Substitutions in a nanobody modelled against a DUF3253 domain-containing protein

The target was a DUF3253 domain-containing protein from Alphaproteobacteria.

Target sequence: MNDNNETTDPAEAPGTAESATTRDPVADAILACLAAAKPGGSASPEDVARTVAEVRRKPSDPPDLWRRYLPAVKQQAISLARAGSIQVLRKGKPVDDPAHVKGIIRYRLPA

Starting nanobody, numbered sequentially along the chain: DVQLQASGGGSVQAGGSLRLSCVASQNVSSIPVMGWYRQVPGSQRERVALIFGGGTEYAGSVEGRFTISRDNAKNSIYLQMNNLKPEDSAVYYCRAFLKKPYWGQGTQVTVSS

Modelled complex:
């Protein structure tokens, strides 16, 4: 009995791989933040992480919960950018290689 | 900054209904997460309902009885509260999250036995 590792989510088999990008809660939050921005607007990785934290937080969670989502936000943004669903911006301009950009970045929907 | 104006509170007997409204100072379509919270004296504010691009969420104690909705044309969100119970009595607050939280003023809901 105690060796059952996911009794709360037995239907969460790893077989739904085709939905990993567009149905990922973090990817959804990126897209929601960007859809809420005005046309031509952008969001920072922190903006997205705070939005993820706002939806997912529980009463006992610390105020800085959003920091724990930053790595996932950045990873999902790279996947979305490679798929052409968003752009990663550096100094206001889209980058060609979102996985290797350095410095301060933002995200935007393509035109 | 986002300014929020909540209204629609009042007194009602148990089993009754109320609809809360919250008007935002900017387009609610441009606010990623909005919601309703409530507070009884001596307790922390508790989340009642959220509305966001990925859907809605409700506290277990209100699920099936309360419905949050968004009206972009009126720049508002609503909380339809049905089958009200005395334990629903509280000050209700509208909250918007756009990079940081913003709160409206409270509106009192009082449910009599």
């Amino acid at each position: 009995m105690n060796d059952n590792n996911e009794t709360t989510d037995p239907a969460e088999a790893p077989g739904t791989a085709e939905s990993a990008t567009t149905r990922d809660p973090v990817a959804d939050a990126i897209l929601a933040c960007l859809a809420a921005a005005k046309p031509g607007g952008s969001a920072s990785p922190e903006d997205v992480a705070r939005t993820v934290a706002e939806v997912r937080r529980k009463p006992s969670d610390p105020p800085d919960l959003w920091r724990r989502y930053l790595p996932a936000v950045k990873q999902q943004a790279i996947s979305l950018a490679r798929a052409g669903s968003i752009q990663v911006l550096r100094k206001g301009k889209p980058v060609d290689d979102p996985a290797h950009v350095k410095g301060i970045i933002r995200y935007r929907l393509p035109a | 900054d986002v300014q929020l104006q909540a209204s629609g509170g009042g007194s009602v007997q148990a089993g009754g209904s109320l609809r809360l409204s919250c008007v935002a100072s900017q387009n609610v379509s441009s606010i990623p997460v909005m919601g309703w919270y409530r507070q009884v004296p001596g307790s922390q504010r508790e989340r009642v309902a959220l509305i966001f691009g990925g859907g809605t969420e409700y506290a277990g104690s209100v699920e099936g009885r309360f419905t949050i909705s968004r009206d972009n044309a009126k720049n508002s969100i609503y909380l339809q509260m049905n089958n009200l119970k005395p334990e629903d009595s509280a000050v209700y607050y509208c909250r918007a999250f756009l990079k940081k939280p913003y709160w409206g003023q409270g509106t009192q809901v009082t449910v009599s036995s």

All structures and changes in binding came from a model's predictions, and none was measured at the bench.

The first mutant, S30G+P32N+F97Q, was far less likely to bind than the starting design, by the model. The binder's Ser30 and Pro32, in CDR1, had rested on target Ala36, while Phe97, in CDR3, had lain against target Arg50, Thr51 and Glu54. The mutant had no reliable pose. Losing a rigid proline and an aromatic ring may have loosened both loops, but their effects could not be separated.

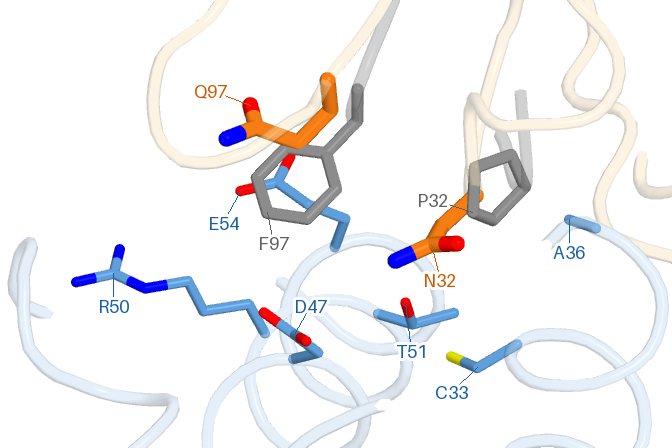
F97Q and P32N near target Ala36, Arg50, Thr51 and Glu54, with old side chains gray, new ones orange and target residues blue. Each close-up shows one of several predicted models, with close polar atoms joined by dashes; the text goes by what most predictions agree on, which may be fewer bonds.

K99P also made binding much less likely in the model, which found no convincing placement. Lys99, in CDR3, had only grazed target Asp47. Proline removes a positive charge near that acid and restricts the backbone, and either change could explain so large a loss from so light a contact.

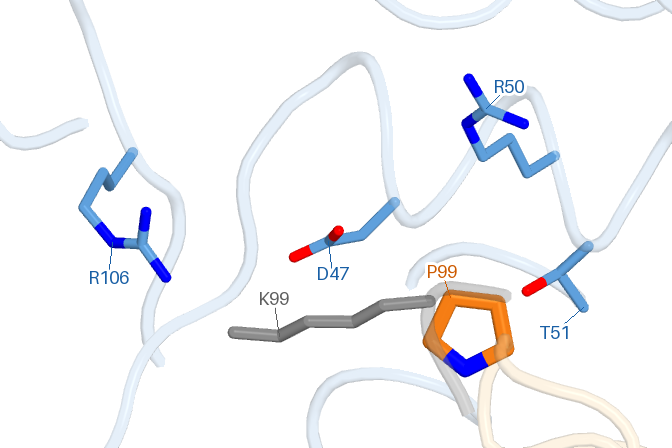
K99P near target Asp47, Arg50 and Thr51.

With F52Y+E57I, predicted binding became less likely. In CDR2, Phe52 had packed against target Val55, and Glu57 had brushed the same residue. A tyrosine hydroxyl might sit poorly against valine, but the mutant's position was too uncertain to check this.

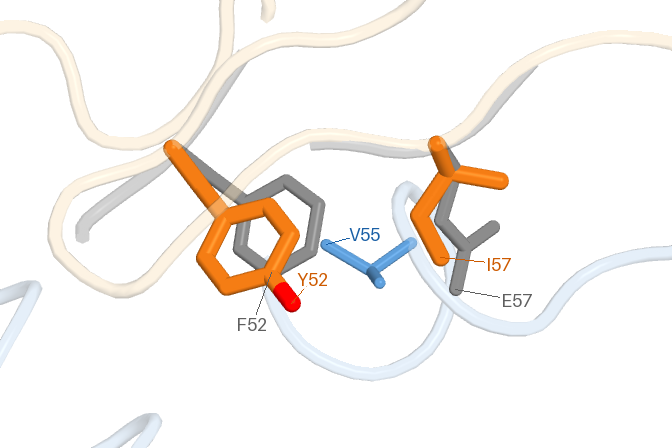
F52Y and E57I beside target Val55, with the mutant laid onto the earlier pose.

The model rated V33I+F97N far less likely to bind and could not dock it reliably. The binder's Val33, in CDR1, had touched target Glu54 and Val55. Isoleucine added bulk there, while the small, polar asparagine probably could not cover the surface that Phe97 had.

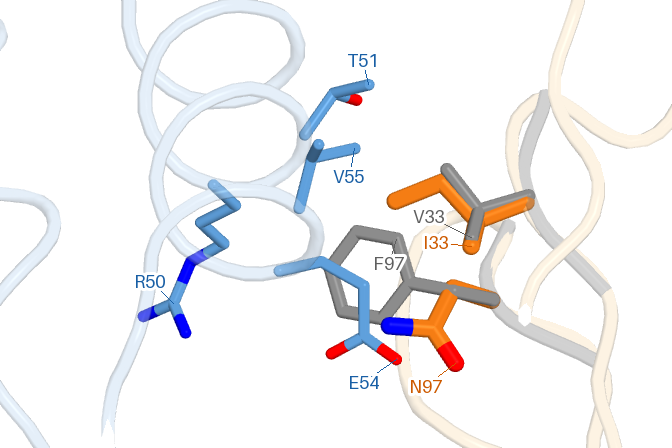
F97N and V33I, laid onto the earlier pose, near target Arg50, Thr51, Glu54 and Val55.

S29Q was more likely to bind, by the model, and replaced the starting design as the best design so far. Ser29, in CDR1, had made no consistent contact, whereas the longer glutamine just reached target Ala35 and Ala36. Such a faint touch did not clearly explain the gain.

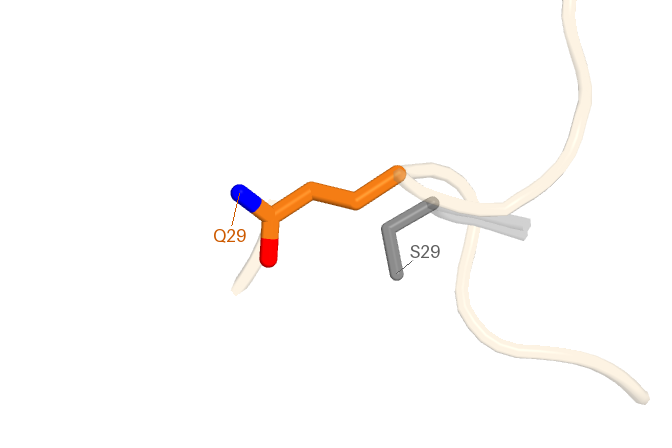
S29Q, with no target residue close enough to be drawn.

Adding S30D+G53R lowered the predicted likelihood of binding, so neither substitution was kept. Asp30 lost the serine's light contact with target Ala36. In CDR2, Gly53 had skimmed target Ala32, whereas arginine formed a salt bridge with target Asp28 and lay against target Arg23, hydrogen bonding to its backbone. These attractive contacts belonged to a different pose, and they came without any overall benefit.

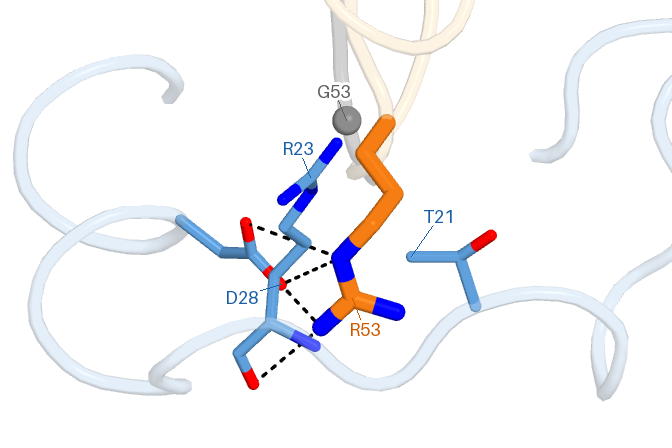
G53R near target Thr21, Arg23 and Asp28, with the old binder laid onto the new pose.

S30K+R95K came out more likely to bind in the model and became the best design so far. Where serine had only brushed target Ala36, Lys30 packed against it and hydrogen bonded to the backbone of target Ala37, in the adjoining loop. Lysine suits such a spot, with a hydrocarbon stem for packing and an amine for a backbone carbonyl. In CDR3, Lys95 preserved the arginine's salt bridge to target Glu54. The new contacts pointed to position 30, although neither substitution was tested alone.

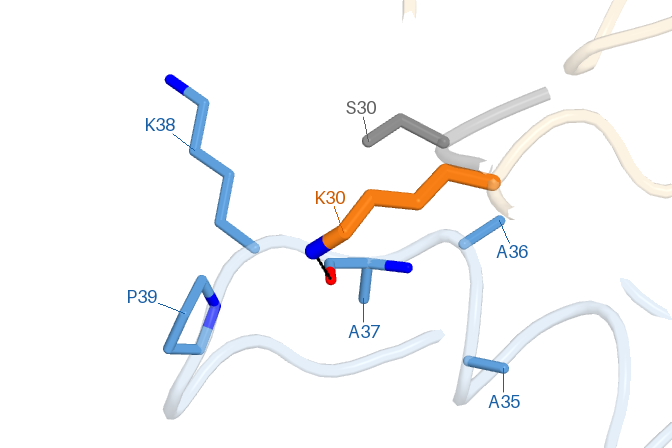
S30K beside target Ala35, Ala36, Ala37, Lys38 and Pro39.

For F52W+G54S+F97Q, the model found binding far less likely and gave no dependable pose. The mutant enlarged the ring facing target Val55, added a side chain where the binder's Gly54 had skirted target Arg23 and Asp28, and again removed Phe97. Crowding in CDR2 and lost packing in CDR3 were both plausible causes.

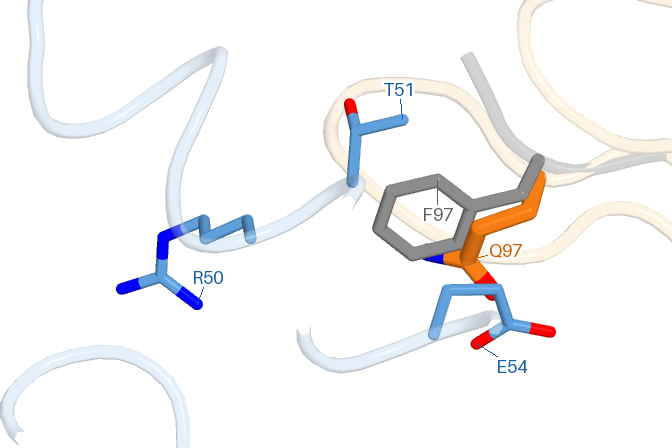
F97Q against target Arg50, Thr51 and Glu54, with the mutant laid onto the earlier pose.

Q29S+K30D+F97Y was much less likely to bind as well, by the model, and its placement was unresolved. Gln29 by then had no regular contact to lose, but aspartate could not be expected to replace Lys30's packing on target Ala36 or its bond to the Ala37 backbone. Tyrosine retained a ring at 97, and its share of the loss was unclear.

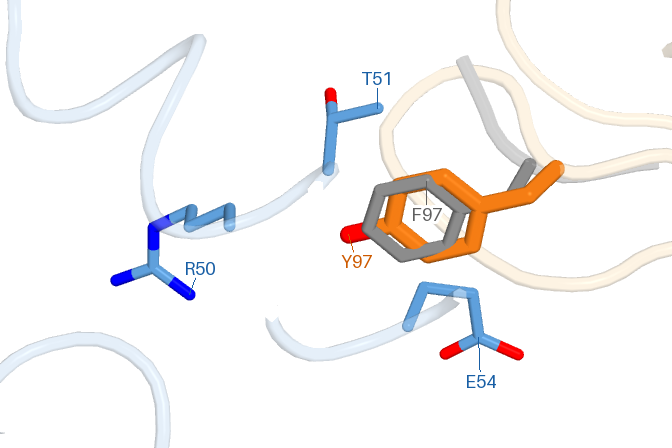
F97Y near target Arg50, Thr51 and Glu54.

L50Y+F52I+L98W raised the modelled likelihood of binding and was carried forward. In CDR2, Tyr50 kept the leucine's contact with target Val55, while Ile52 met target Ala29 instead of Val55. In CDR3, Leu98 had scarcely reached target Ala36, but tryptophan packed against target Cys33 and Asp47, its broad ring perhaps bridging the two helical stretches. The pose shifted: the binder's Gln44 met target Pro59 and Lys95 added packing on target Glu54, while Lys30 stopped packing on Ala36 and Val33 left Glu54. The gain belonged to the three substitutions together.

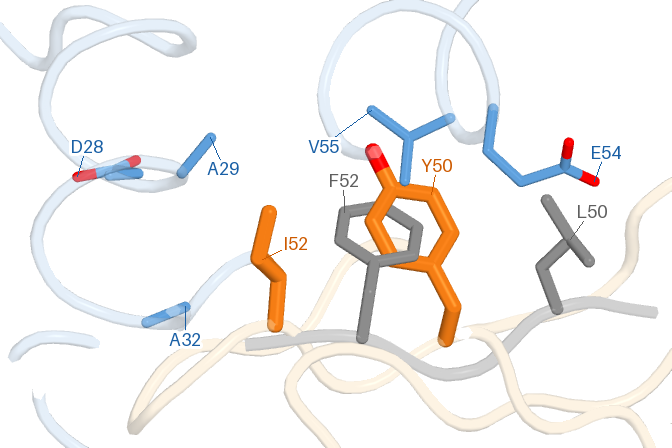
F52I and L50Y near target Asp28, Ala29, Ala32, Glu54 and Val55.

The model judged I52V+G53P+T56F more likely to bind, making it the best design so far. The binder's Val52 moved from target Ala29 to Val55. Pro53 packed on target Asp28, Ala29 and Ala32, where glycine had only skimmed Ala32. A compact ring plausibly suits a helix face of small alanines and may also stiffen CDR2. Phe56, like the threonine before it, made no lasting contact. As the pose shifted again, the binder's Tyr50 gained packing and a hydrogen bond with target Glu54, and Val33 traded target Val55 for Glu54. The binder's Pro32 and Gln44 lost contacts with target Cys33 and Pro59, respectively.

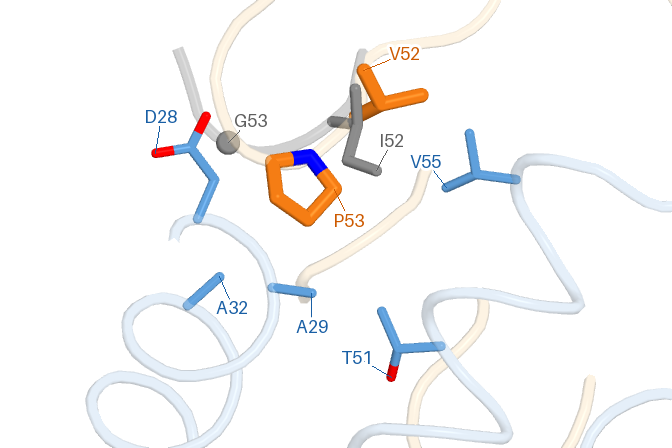
G53P and I52V near target Asp28, Ala29, Ala32, Thr51 and Val55, with the old binder laid onto the new pose.

Y50F+F97I made binding far less likely by prediction, leaving no trustworthy pose. Phenylalanine at 50 lacked the hydroxyl that had bonded to target Glu54. Isoleucine at 97 was still hydrophobic, but offered no flat face to target Arg50, Thr51 and Glu54.

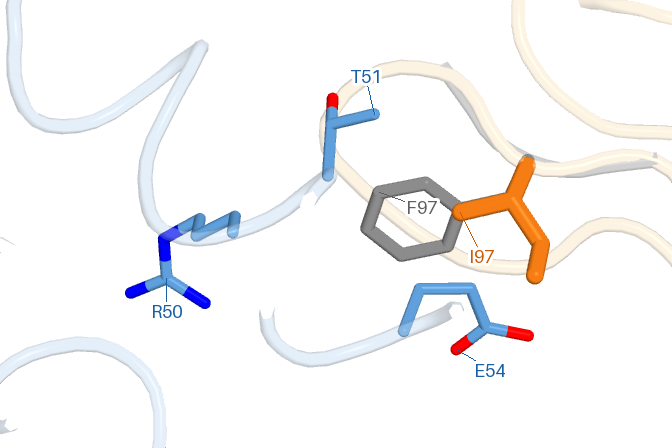
F97I, laid onto the earlier pose, near target Arg50, Thr51 and Glu54.

Y50W+V52A+F97I was likewise much less likely to bind in the model, with no settled position. Tryptophan could not present Tyr50's hydroxyl to target Glu54, and alanine offered less to target Val55. Because F97I recurred, the cost of these CDR2 substitutions remained unknown.

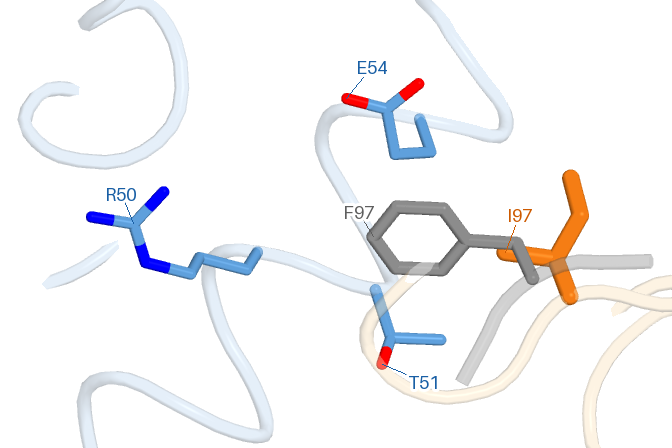
F97I beside target Arg50, Thr51 and Glu54.

After E57G+K95I+F97E, the computed likelihood of binding fell steeply and no pose was secure. Glu57 had been at the margin of target Val55. The other substitutions removed Lys95's salt bridge to target Glu54 and put a negative charge in place of the ring beside it, probably turning attraction into repulsion.

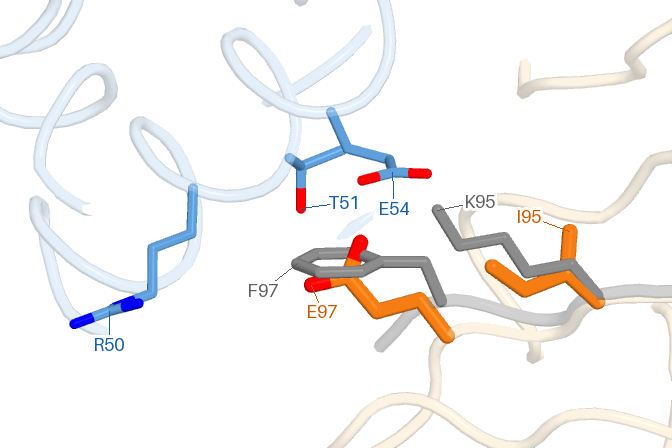
F97E and K95I near target Arg50, Thr51 and Glu54, with the mutant laid onto the earlier pose.

The model found P32R+Y50R+F97S far less likely to bind and could not place it firmly. Long, charged arginines replaced Pro32, at target Ala36, and Tyr50, at target Glu54, while serine replaced the ring at 97. Any attraction to the target's acids apparently failed to make up for the lost packing.

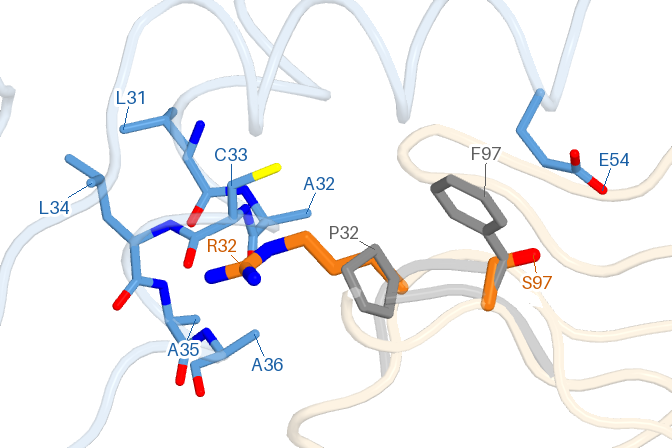
P32R and F97S, laid onto the earlier pose, near target residues Leu31 to Ala36 and Glu54.

G54M+K95S+F97Y was less likely to bind, by the model, and was set aside. Met54 packed on target Arg23, Pro25 and Asp28, where glycine had just touched Asp28, and the binder's Pro32 gained target Thr51. Tyr97 kept all of the phenylalanine's partners, showing that another aromatic ring could fit. However, Ser95 made no salt bridge, and the binder's Val33 and Tyr50 also lost hold of target Glu54. That weakened cluster was the likeliest cause.

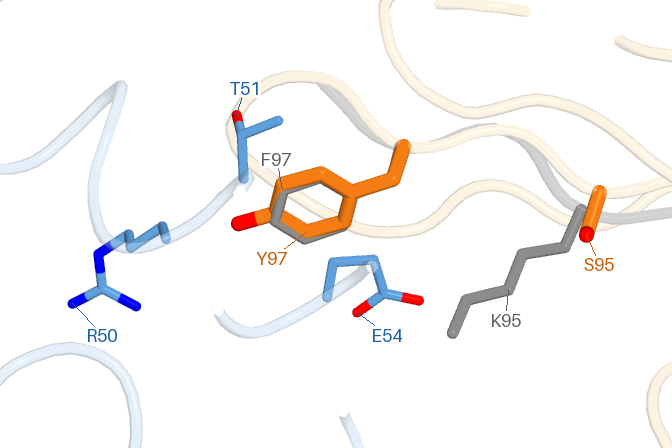
F97Y and K95S near target Arg50, Thr51 and Glu54.

P53E+F97L left the binder far less likely to bind in the model, without a credible pose. Glutamate brought negative charge to where Pro53 had touched target Asp28 and two alanines, and leucine removed the aromatic face at 97. Either could have been responsible.

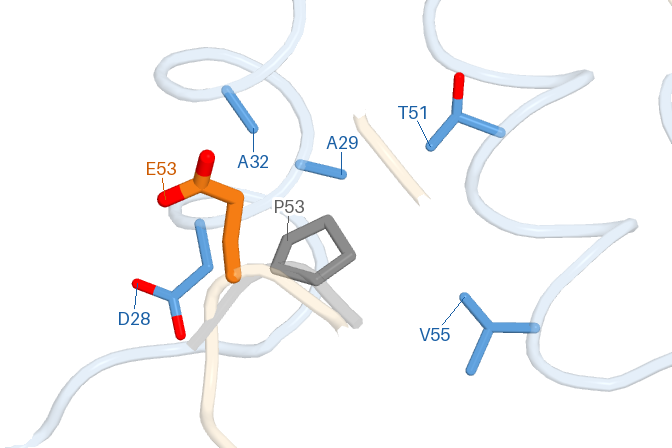
P53E near target Asp28, Ala29 and Ala32, with the mutant laid onto the earlier pose.

With V33I+P53Y, binding was predicted to be far less likely. Ile33 touched target Thr51 and Val55 as well as Glu54, and Tyr53 added Thr51 and Val55 to the proline's partners. Yet the pose shifted, and the binder's Tyr50 no longer packed on Glu54. The larger side chains may have pushed the binder out of its seat even as they touched more of the target.

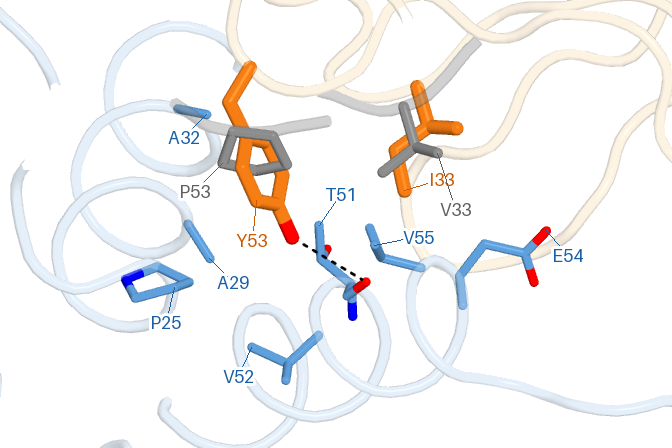
P53Y and V33I near target Ala29, Ala32, Thr51, Glu54 and Val55.

The best design overall was the I52V+G53P+T56F mutant, which differed from the start by S29Q+S30K+L50Y+F52V+G53P+T56F+R95K+L98W. By the model, it was far more likely to bind than the starting nanobody, and its interface was confidently predicted.

Final sequence: DVQLQASGGGSVQAGGSLRLSCVASQNVQKIPVMGWYRQVPGSQRERVAYIVPGGFEYAGSVEGRFTISRDNAKNSIYLQMNNLKPEDSAVYYCKAFWKKPYWGQGTQVTVSS

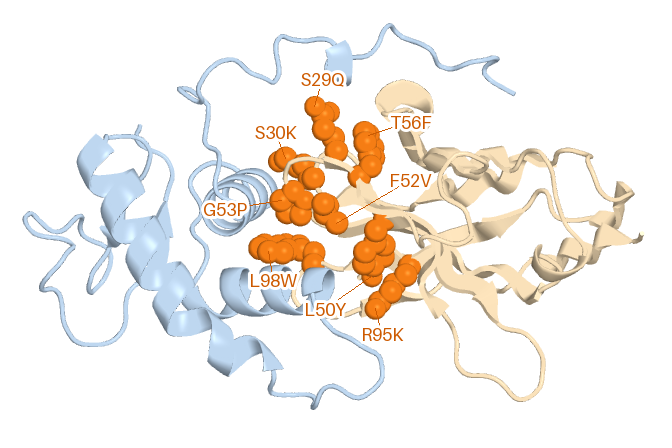
The final complex, with the target pale blue, the binder pale orange and side chains that differ from the start as orange spheres.

The predictions favored a binder that surrounded target Glu54. In the final design, Lys95 and framework Arg47 formed salt bridges to it, Tyr50 hydrogen bonded to it, and Val33 packed against it. Arg47 also bonded to the backbone of target Glu54 and Val55. Beside this cluster, the model preferred an aromatic ring at binder position 97, over target Arg50, Thr51 and Glu54. Every mutant with a nonaromatic residue there fared far worse, though each carried other substitutions too.

Elsewhere, the favored design placed compact side chains on the target's small ones: Val52 on target Val55, Pro53 on target Ala29 and Ala32, and Pro32 on target Ala36, which the stem of Lys30 also touched. The binder's broad Trp98 covered target Cys33, Ala36 and Asp47, and Lys99 lay against Asp47. The predictions argued against proline at binder position 99 and, less directly, against acids at 30, 53 or 97, bulky residues at 53, and loss of the positive charge at 95.